# Side-chain swaps in a nanobody against a ricin B lectin domain

The target was a ricin B lectin domain-containing protein from Agaricomycetes, possibly a single domain of it. All structures and outcomes here were computed, and none was checked by experiment.

Target sequence: MSQIQTGRYNIVNVKQRTVATLADPNDGTPLSADTSNFVDTAKWNVTRLGNGKYQLQNVGSANYANVVSRPPVGSTVEGRNAPTQWVIQETRVRGQYTIATTDSRLFWGLIDEETGTSVELAGSATDQRNWWIFTPTR

Starting nanobody: EVQLQASGGGLVQAGGSLRLSCAASRSVENLLVLGWYRQAPGKQRELVASILAGVATTYPDSVKGRFAISRDNAENTVYLQMNSLKPEDTAVYYCNTLRGPSIQFWGQGTQVTVSS

Residues are numbered sequentially along each chain, not by an antibody scheme. In the starting nanobody's CDR1, Glu29 formed a salt bridge with target Arg138, Asn30 rested on target Phe38, and Leu32 lay against target Val12, Thr18, Val19 and Asn37. Target Arg17 met Val33 of CDR1 and Ser50 and Leu52 of CDR2. Nearby, Val55 covered target Ile133, while Arg99 of CDR3 paired with target Glu113.

Each mutant was built on the template, the best design up to that point. All swaps were in the nanobody.

1. The first mutant had serine in place of Asn30. The predicted effect was positive, and it became the template. Both small polar side chains rested on target Phe38, so the contacts did not explain the gain.

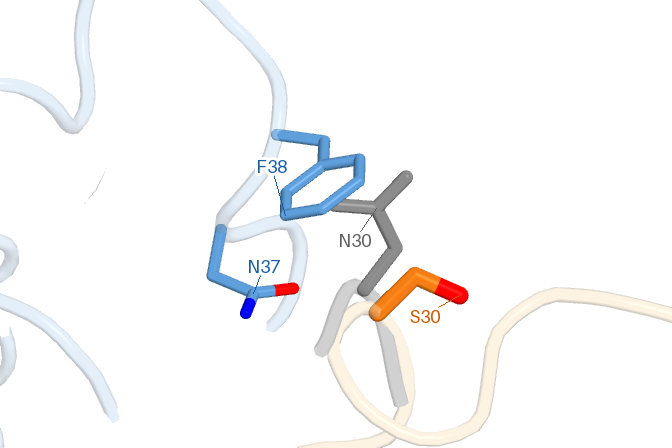
Serine (new, orange) in place of Asn30 (old, gray), with target Asn37 and Phe38 in blue. The close-ups each come from a single predicted structure, whose polar contacts are dashed; the text goes by what most predictions agree on, which may be fewer bonds.

2. Isoleucine in place of Leu52 had a strongly negative predicted effect and was dropped. Leucine had nestled against target Val12, Val14 and Arg17, whereas the mutant could not be placed reliably. Since both residues are hydrophobic and equal in size, branching next to the backbone may have spoiled the fit.

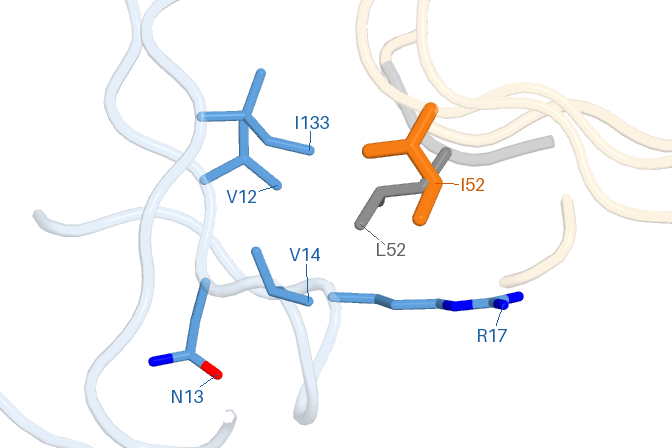
Isoleucine in place of Leu52, near target Val12, Val14, Arg17 and Ile133.

3. This mutant combined isoleucine in place of Leu32, leucine in place of Val33 and threonine in place of Ala53. The predicted effect was strongly negative, and the template stood. Leu32 had touched target Val12, Val19, Thr35 and Asn37, Val33 target Arg17, and Ala53 target Val12. No convincing complex emerged, perhaps because the reshaped surface fitted poorly, but no single swap could be blamed.

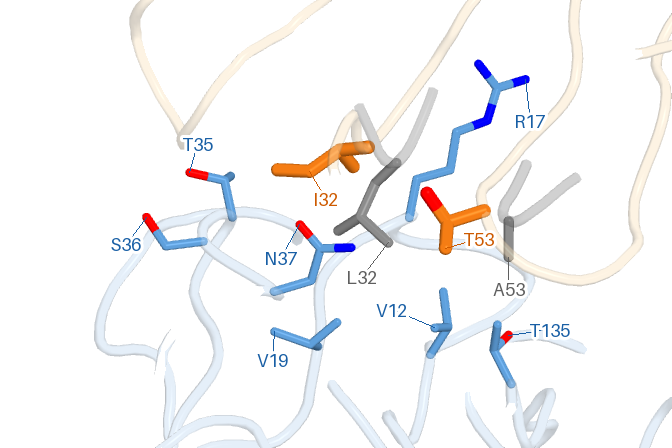
Isoleucine in place of Leu32 and threonine in place of Ala53, overlaid on the earlier pose near target Val12, Val19 and Asn37.

4. With isoleucine in place of Val55, the predicted effect was neutral, so valine stayed. Either side chain lay against target Ile133, and the extra carbon found no new partner.

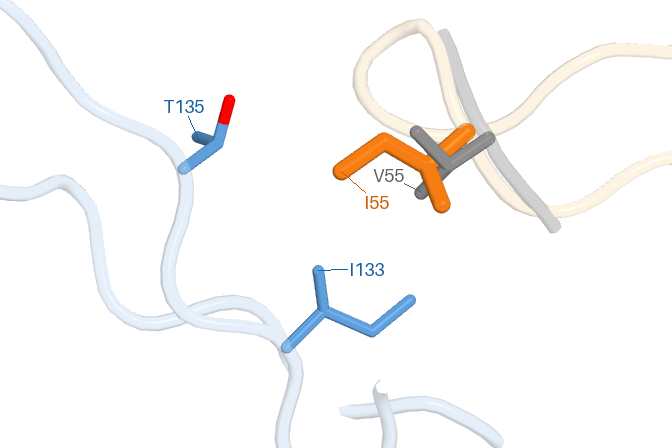
Isoleucine in place of Val55, beside target Ile133 and Thr135.

5. Next came tyrosine in place of Ser30, glutamine in place of Leu98 and alanine in place of Pro101. Their predicted effect was positive, and all were kept. Tyr30 retained the contact with target Phe38 and added a hydrogen bond to target Arg138. In CDR3, Ala101 reached target Glu113 where proline had lacked a steady partner, while Gln98 gave up leucine's faint touch on target Arg17. The gain belonged to the set.

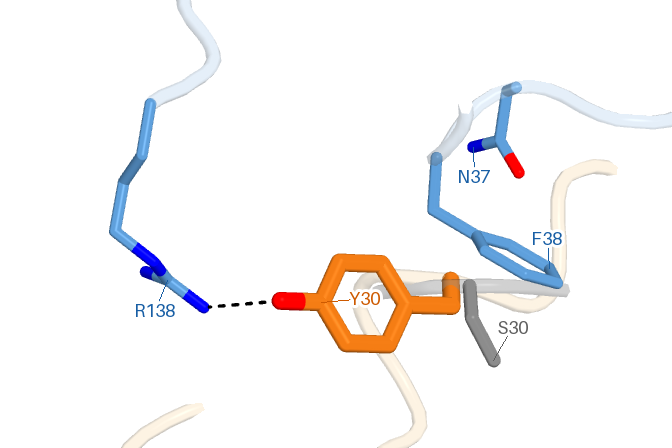
Tyrosine in place of Ser30, with target Asn37, Phe38 and Arg138.

6. Isoleucine in place of Val55 was tried on the new template, with a neutral predicted effect, and was not kept. Although larger, it only grazed target Ile133, which valine had contacted more fully.

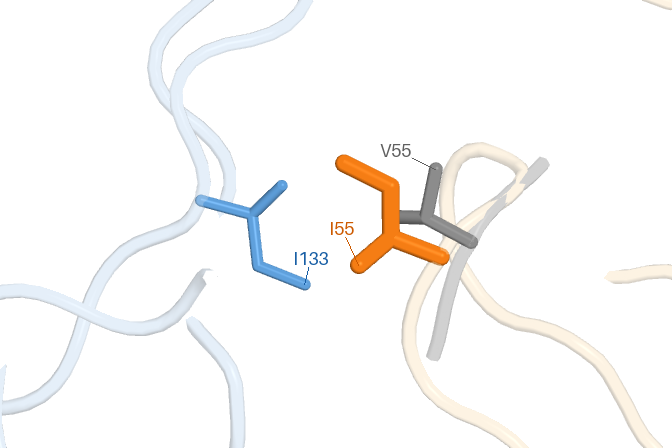
Isoleucine in place of Val55, beside target Ile133.

7. Glutamate in place of Tyr30 had a positive predicted effect and entered the template. It stayed against target Phe38 but lost the hydrogen bond to target Arg138, so the contacts alone did not account for the gain. Longer-range attraction to that arginine may have contributed.

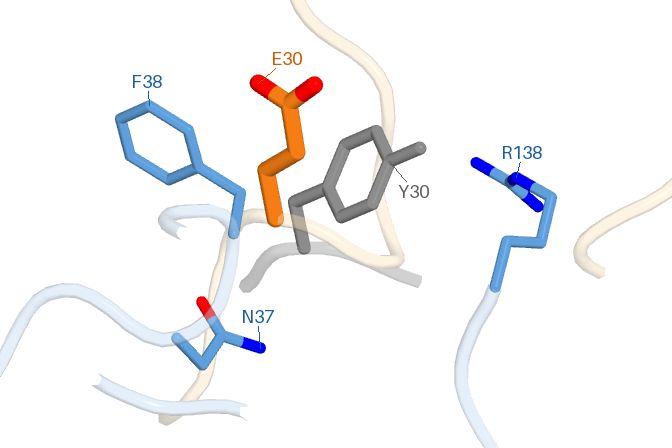
Glutamate in place of Tyr30, with target Asn37, Phe38 and Arg138.

8. For threonine in place of Arg99, the predicted effect was negative, and arginine remained. In this template the long arginine side chain leaned on target Thr35, which the shorter threonine scarcely reached.

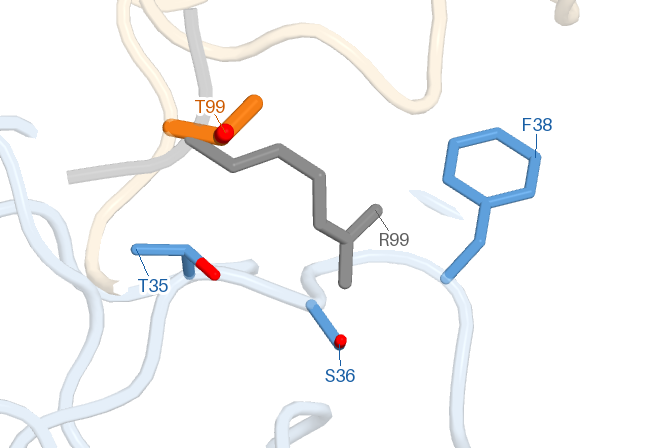
Threonine in place of Arg99, near target Thr35, Ser36 and Phe38.

9. Isoleucine in place of Glu30, alanine in place of Ser50 and glutamine in place of Gly100 came together. The predicted effect was strongly negative, and none was kept. Glu30 had rested on target Phe38, Ser50 had hydrogen-bonded to target Arg17, and Gly100 had brushed target Thr35. The mutant had no dependable placement. Losing the charge, the hydroxyl or glycine's flexibility could each have mattered.

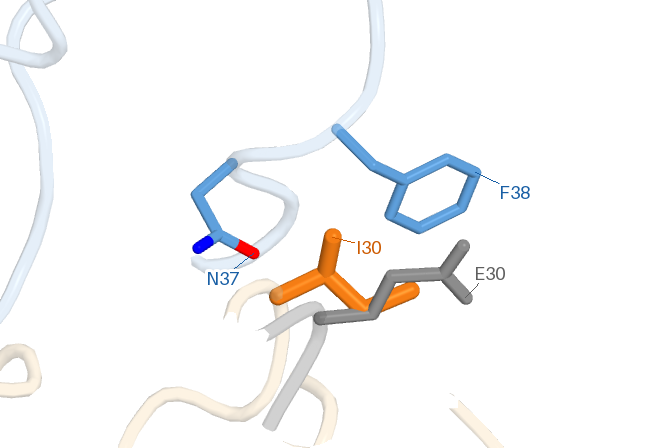
Isoleucine in place of Glu30, overlaid on the earlier pose beside target Asn37 and Phe38.

10. This mutant carried tyrosine in place of Glu30, isoleucine in place of Leu32, isoleucine in place of Val55 and serine in place of Ala56. A positive predicted effect made it the template. Tyr30 kept target Phe38 and hydrogen-bonded to target Arg138 and, through backbone, Asn37. Ile32 held target Asn37 but lost Val19, Ile55 touched target Thr135 as well as Ile133, and Ser56 turned a faint contact with target Gln96 into a hydrogen bond. Elsewhere, Leu52 left target Val12, Ala53 gained target Ile133 and a backbone hydrogen bond to Thr135, and Ala101 bonded backbone to backbone with target Gln16. The interface seemed to have resettled, with no one swap clearly responsible.

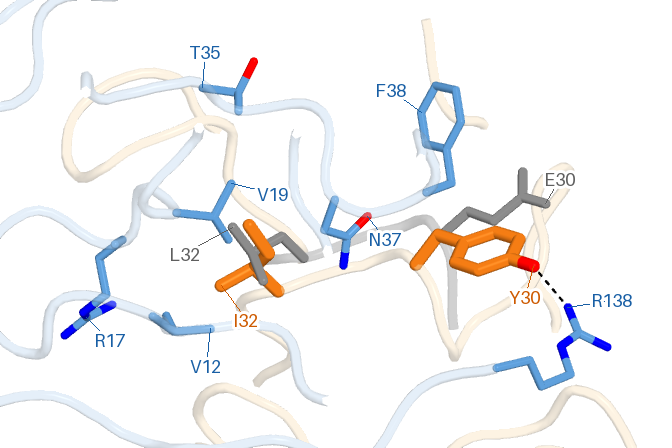
Isoleucine in place of Leu32 and tyrosine in place of Glu30, near target Val19, Asn37, Phe38 and Arg138.

11. The predicted effect of isoleucine in place of Thr57 was positive, and the swap was carried forward. Neither residue at this CDR2 position touched the target consistently, leaving the gain unexplained by contacts.

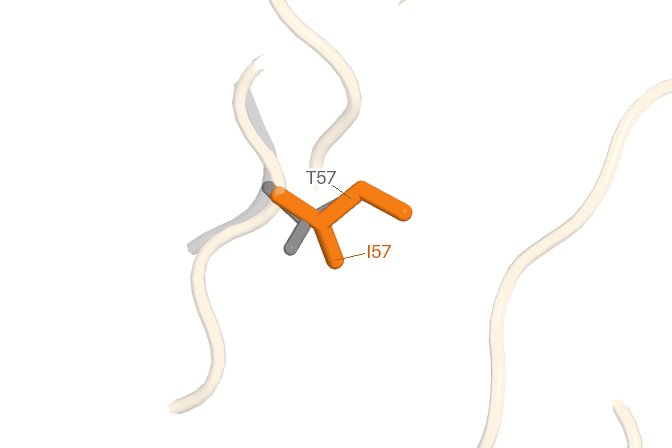
Isoleucine in place of Thr57, with no target residue close enough to draw.

12. Threonine in place of Arg99 was tested on this template, had a negative predicted effect and was discarded. This time both residues lay against target Thr35, but Ile32 lost contact with target Asn37. Reaching target Thr35 was therefore probably not arginine's whole contribution.

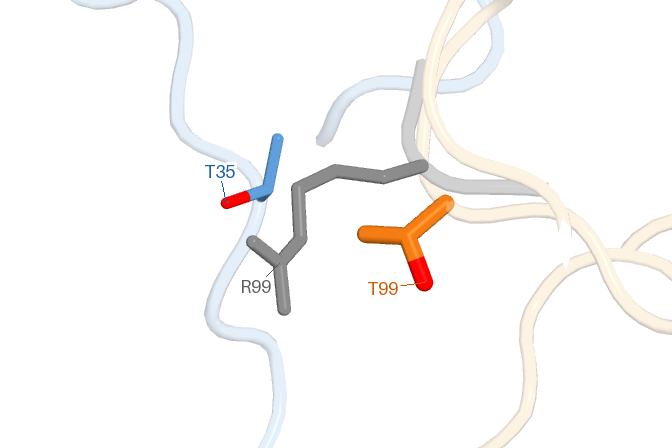
Threonine in place of Arg99, beside target Thr35.

13. Aspartate in place of Glu29, valine in place of Leu52 and aspartate in place of Ser56 together had a strongly negative predicted effect, leaving the template unchanged. Asp29 traded the salt bridge with target Arg138 for a backbone hydrogen bond to target Asn37. Val52 kept target Arg17 but lost Val14 and Ile133, while Asp56 still bonded to target Gln96 and also touched Ile133. Hydrogen bonds that the template made from Tyr30 to target Asn37 and from Gln98 to target Arg17 disappeared. Shorter side chains at 29 and 52 were plausible causes, though neither was isolated.

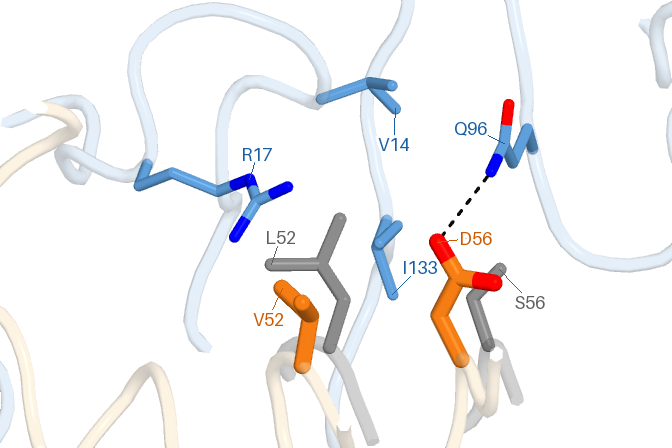
Valine in place of Leu52 and aspartate in place of Ser56, with target Val14, Arg17, Gln96 and Ile133.

14. With leucine in place of Tyr30, the predicted effect was negative, so tyrosine stayed. Leucine preserved the contact with target Phe38 and the backbone hydrogen bond to target Asn37. It no longer packed against that asparagine and had no hydroxyl to offer target Arg138, which may explain the loss.

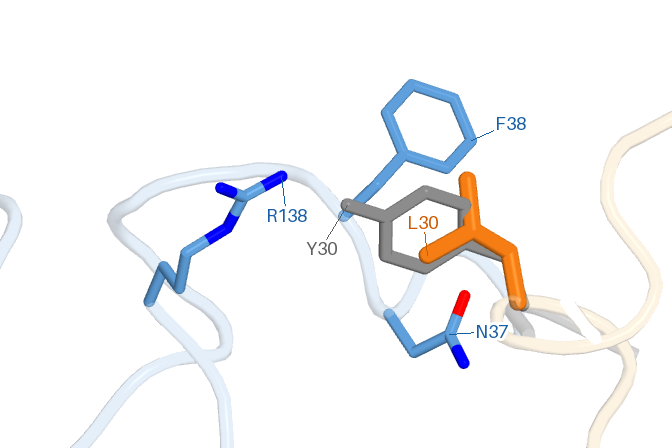
Leucine in place of Tyr30, with target Asn37, Phe38 and Arg138.

15. Histidine in place of Glu29 gave a negative predicted effect and was set aside. Histidine merely skimmed target Pro136 and Thr137, and target Arg138 lost both its salt bridge and its hydrogen bond with Tyr30. Glutamate may have held that arginine where tyrosine could reach it.

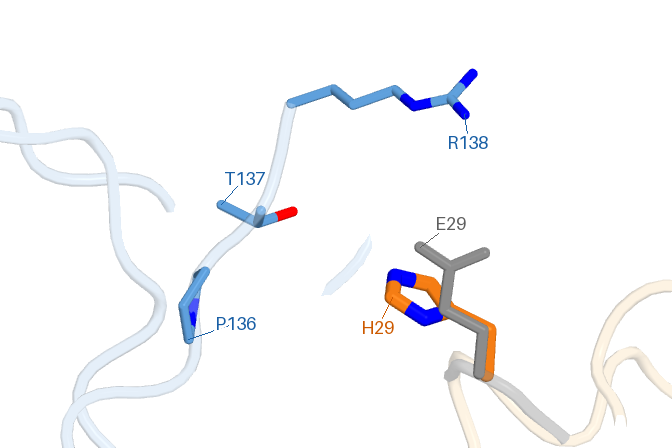
Histidine in place of Glu29, near target Pro136, Thr137 and Arg138.

16. Another mutant had arginine in place of Tyr30. Its predicted effect was negative, and the template held. Contact with target Phe38 survived, but the hydrogen bonds to target Asn37 and Arg138 did not. A positive charge probably sat poorly near the target's own arginine.

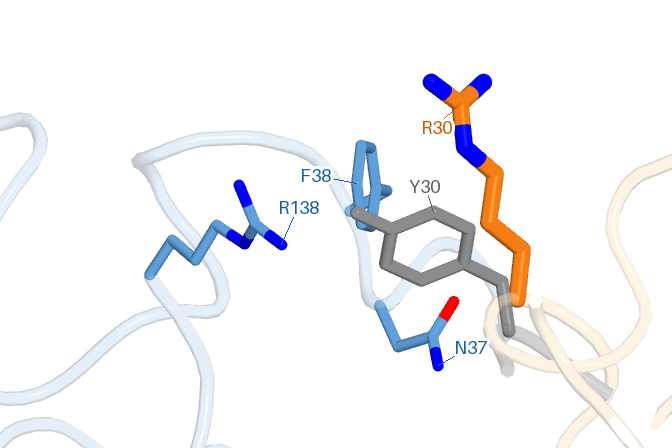
Arginine in place of Tyr30, with target Asn37, Phe38 and Arg138.

17. For aspartate in place of Leu52, the predicted effect was strongly negative, and leucine remained. It had fitted among target Val14, Arg17 and Ile133, whereas the mutant found no credible orientation. Burying a short, charged group in this largely nonpolar patch was probably costly, even beside an arginine.

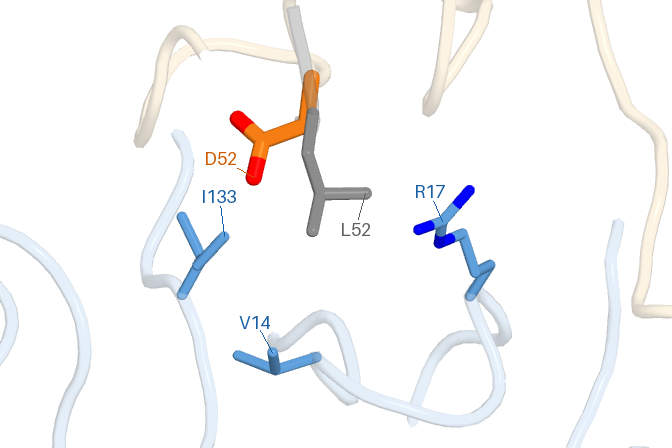
Aspartate in place of Leu52, overlaid on the earlier pose with target Val14, Arg17 and Ile133.

18. This mutant joined aspartate in place of Tyr30, leucine in place of Ser56, leucine in place of Ala101 and lysine in place of Ser102. The predicted effect was strongly negative, and it was rejected. Asp30 formed a salt bridge with target Arg138, as did Lys102 with target Glu113 and Glu114. Leu56 lay on target Gln96 and Ile133, and Leu101 on target Arg17 and Glu113. However, the old residues' hydrogen bonds to target Asn37, Gln96, Gln16 and Glu113 were gone, and the new contacts apparently did not compensate.

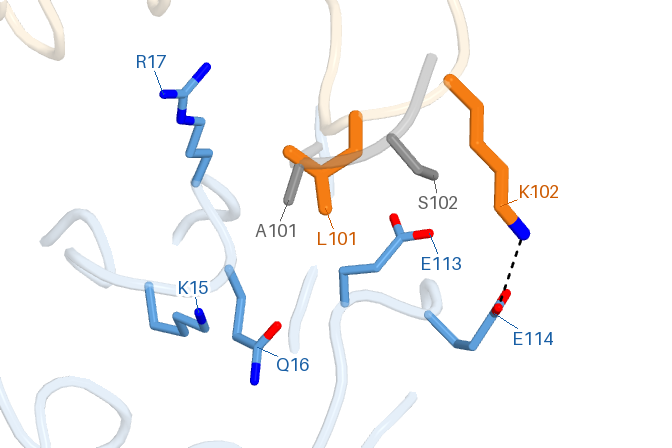
Leucine in place of Ala101 and lysine in place of Ser102, near target Gln16, Arg17, Glu113 and Glu114.

The best design overall was mutant 11, whose predicted interface was confident and far better than the starting one. It carried Tyr30, Ile32, Ile55, Ser56, Ile57, Gln98 and Ala101.

Final nanobody: EVQLQASGGGLVQAGGSLRLSCAASRSVEYLIVLGWYRQAPGKQRELVASILAGISITYPDSVKGRFAISRDNAENTVYLQMNSLKPEDTAVYYCNTQRGASIQFWGQGTQVTVSS

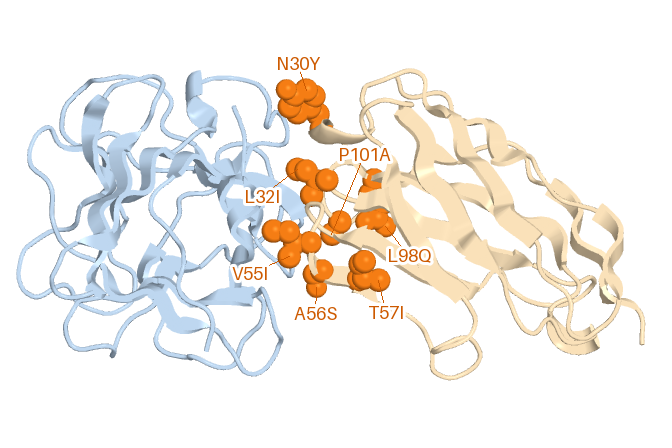
The final complex, with the target pale blue, the nanobody pale orange and side chains differing from the start as orange spheres.

Against this target, the predictions favored leucine at 52, set among target Val14, Arg17 and Ile133, and glutamate at 29, paired with target Arg138. Position 30, on target Phe38, did better with tyrosine than with leucine or arginine, although glutamate beat tyrosine in an earlier template. Arginine at 99 and isoleucine at 57 were each preferred to threonine, while 55 accepted valine or isoleucine.

The favored interface also had hydrogen bonds from Ser56 to target Gln96, Gln98 to target Arg17, and the small Ala101 and Ser102 to target Gln16 and Glu113, though none of these residues was tested alone. The predictions argued against a β-branched or acidic residue at 52, against losing the salt bridge at 29, and, more tentatively, against trading CDR3's backbone hydrogen bonds for bulk or charge.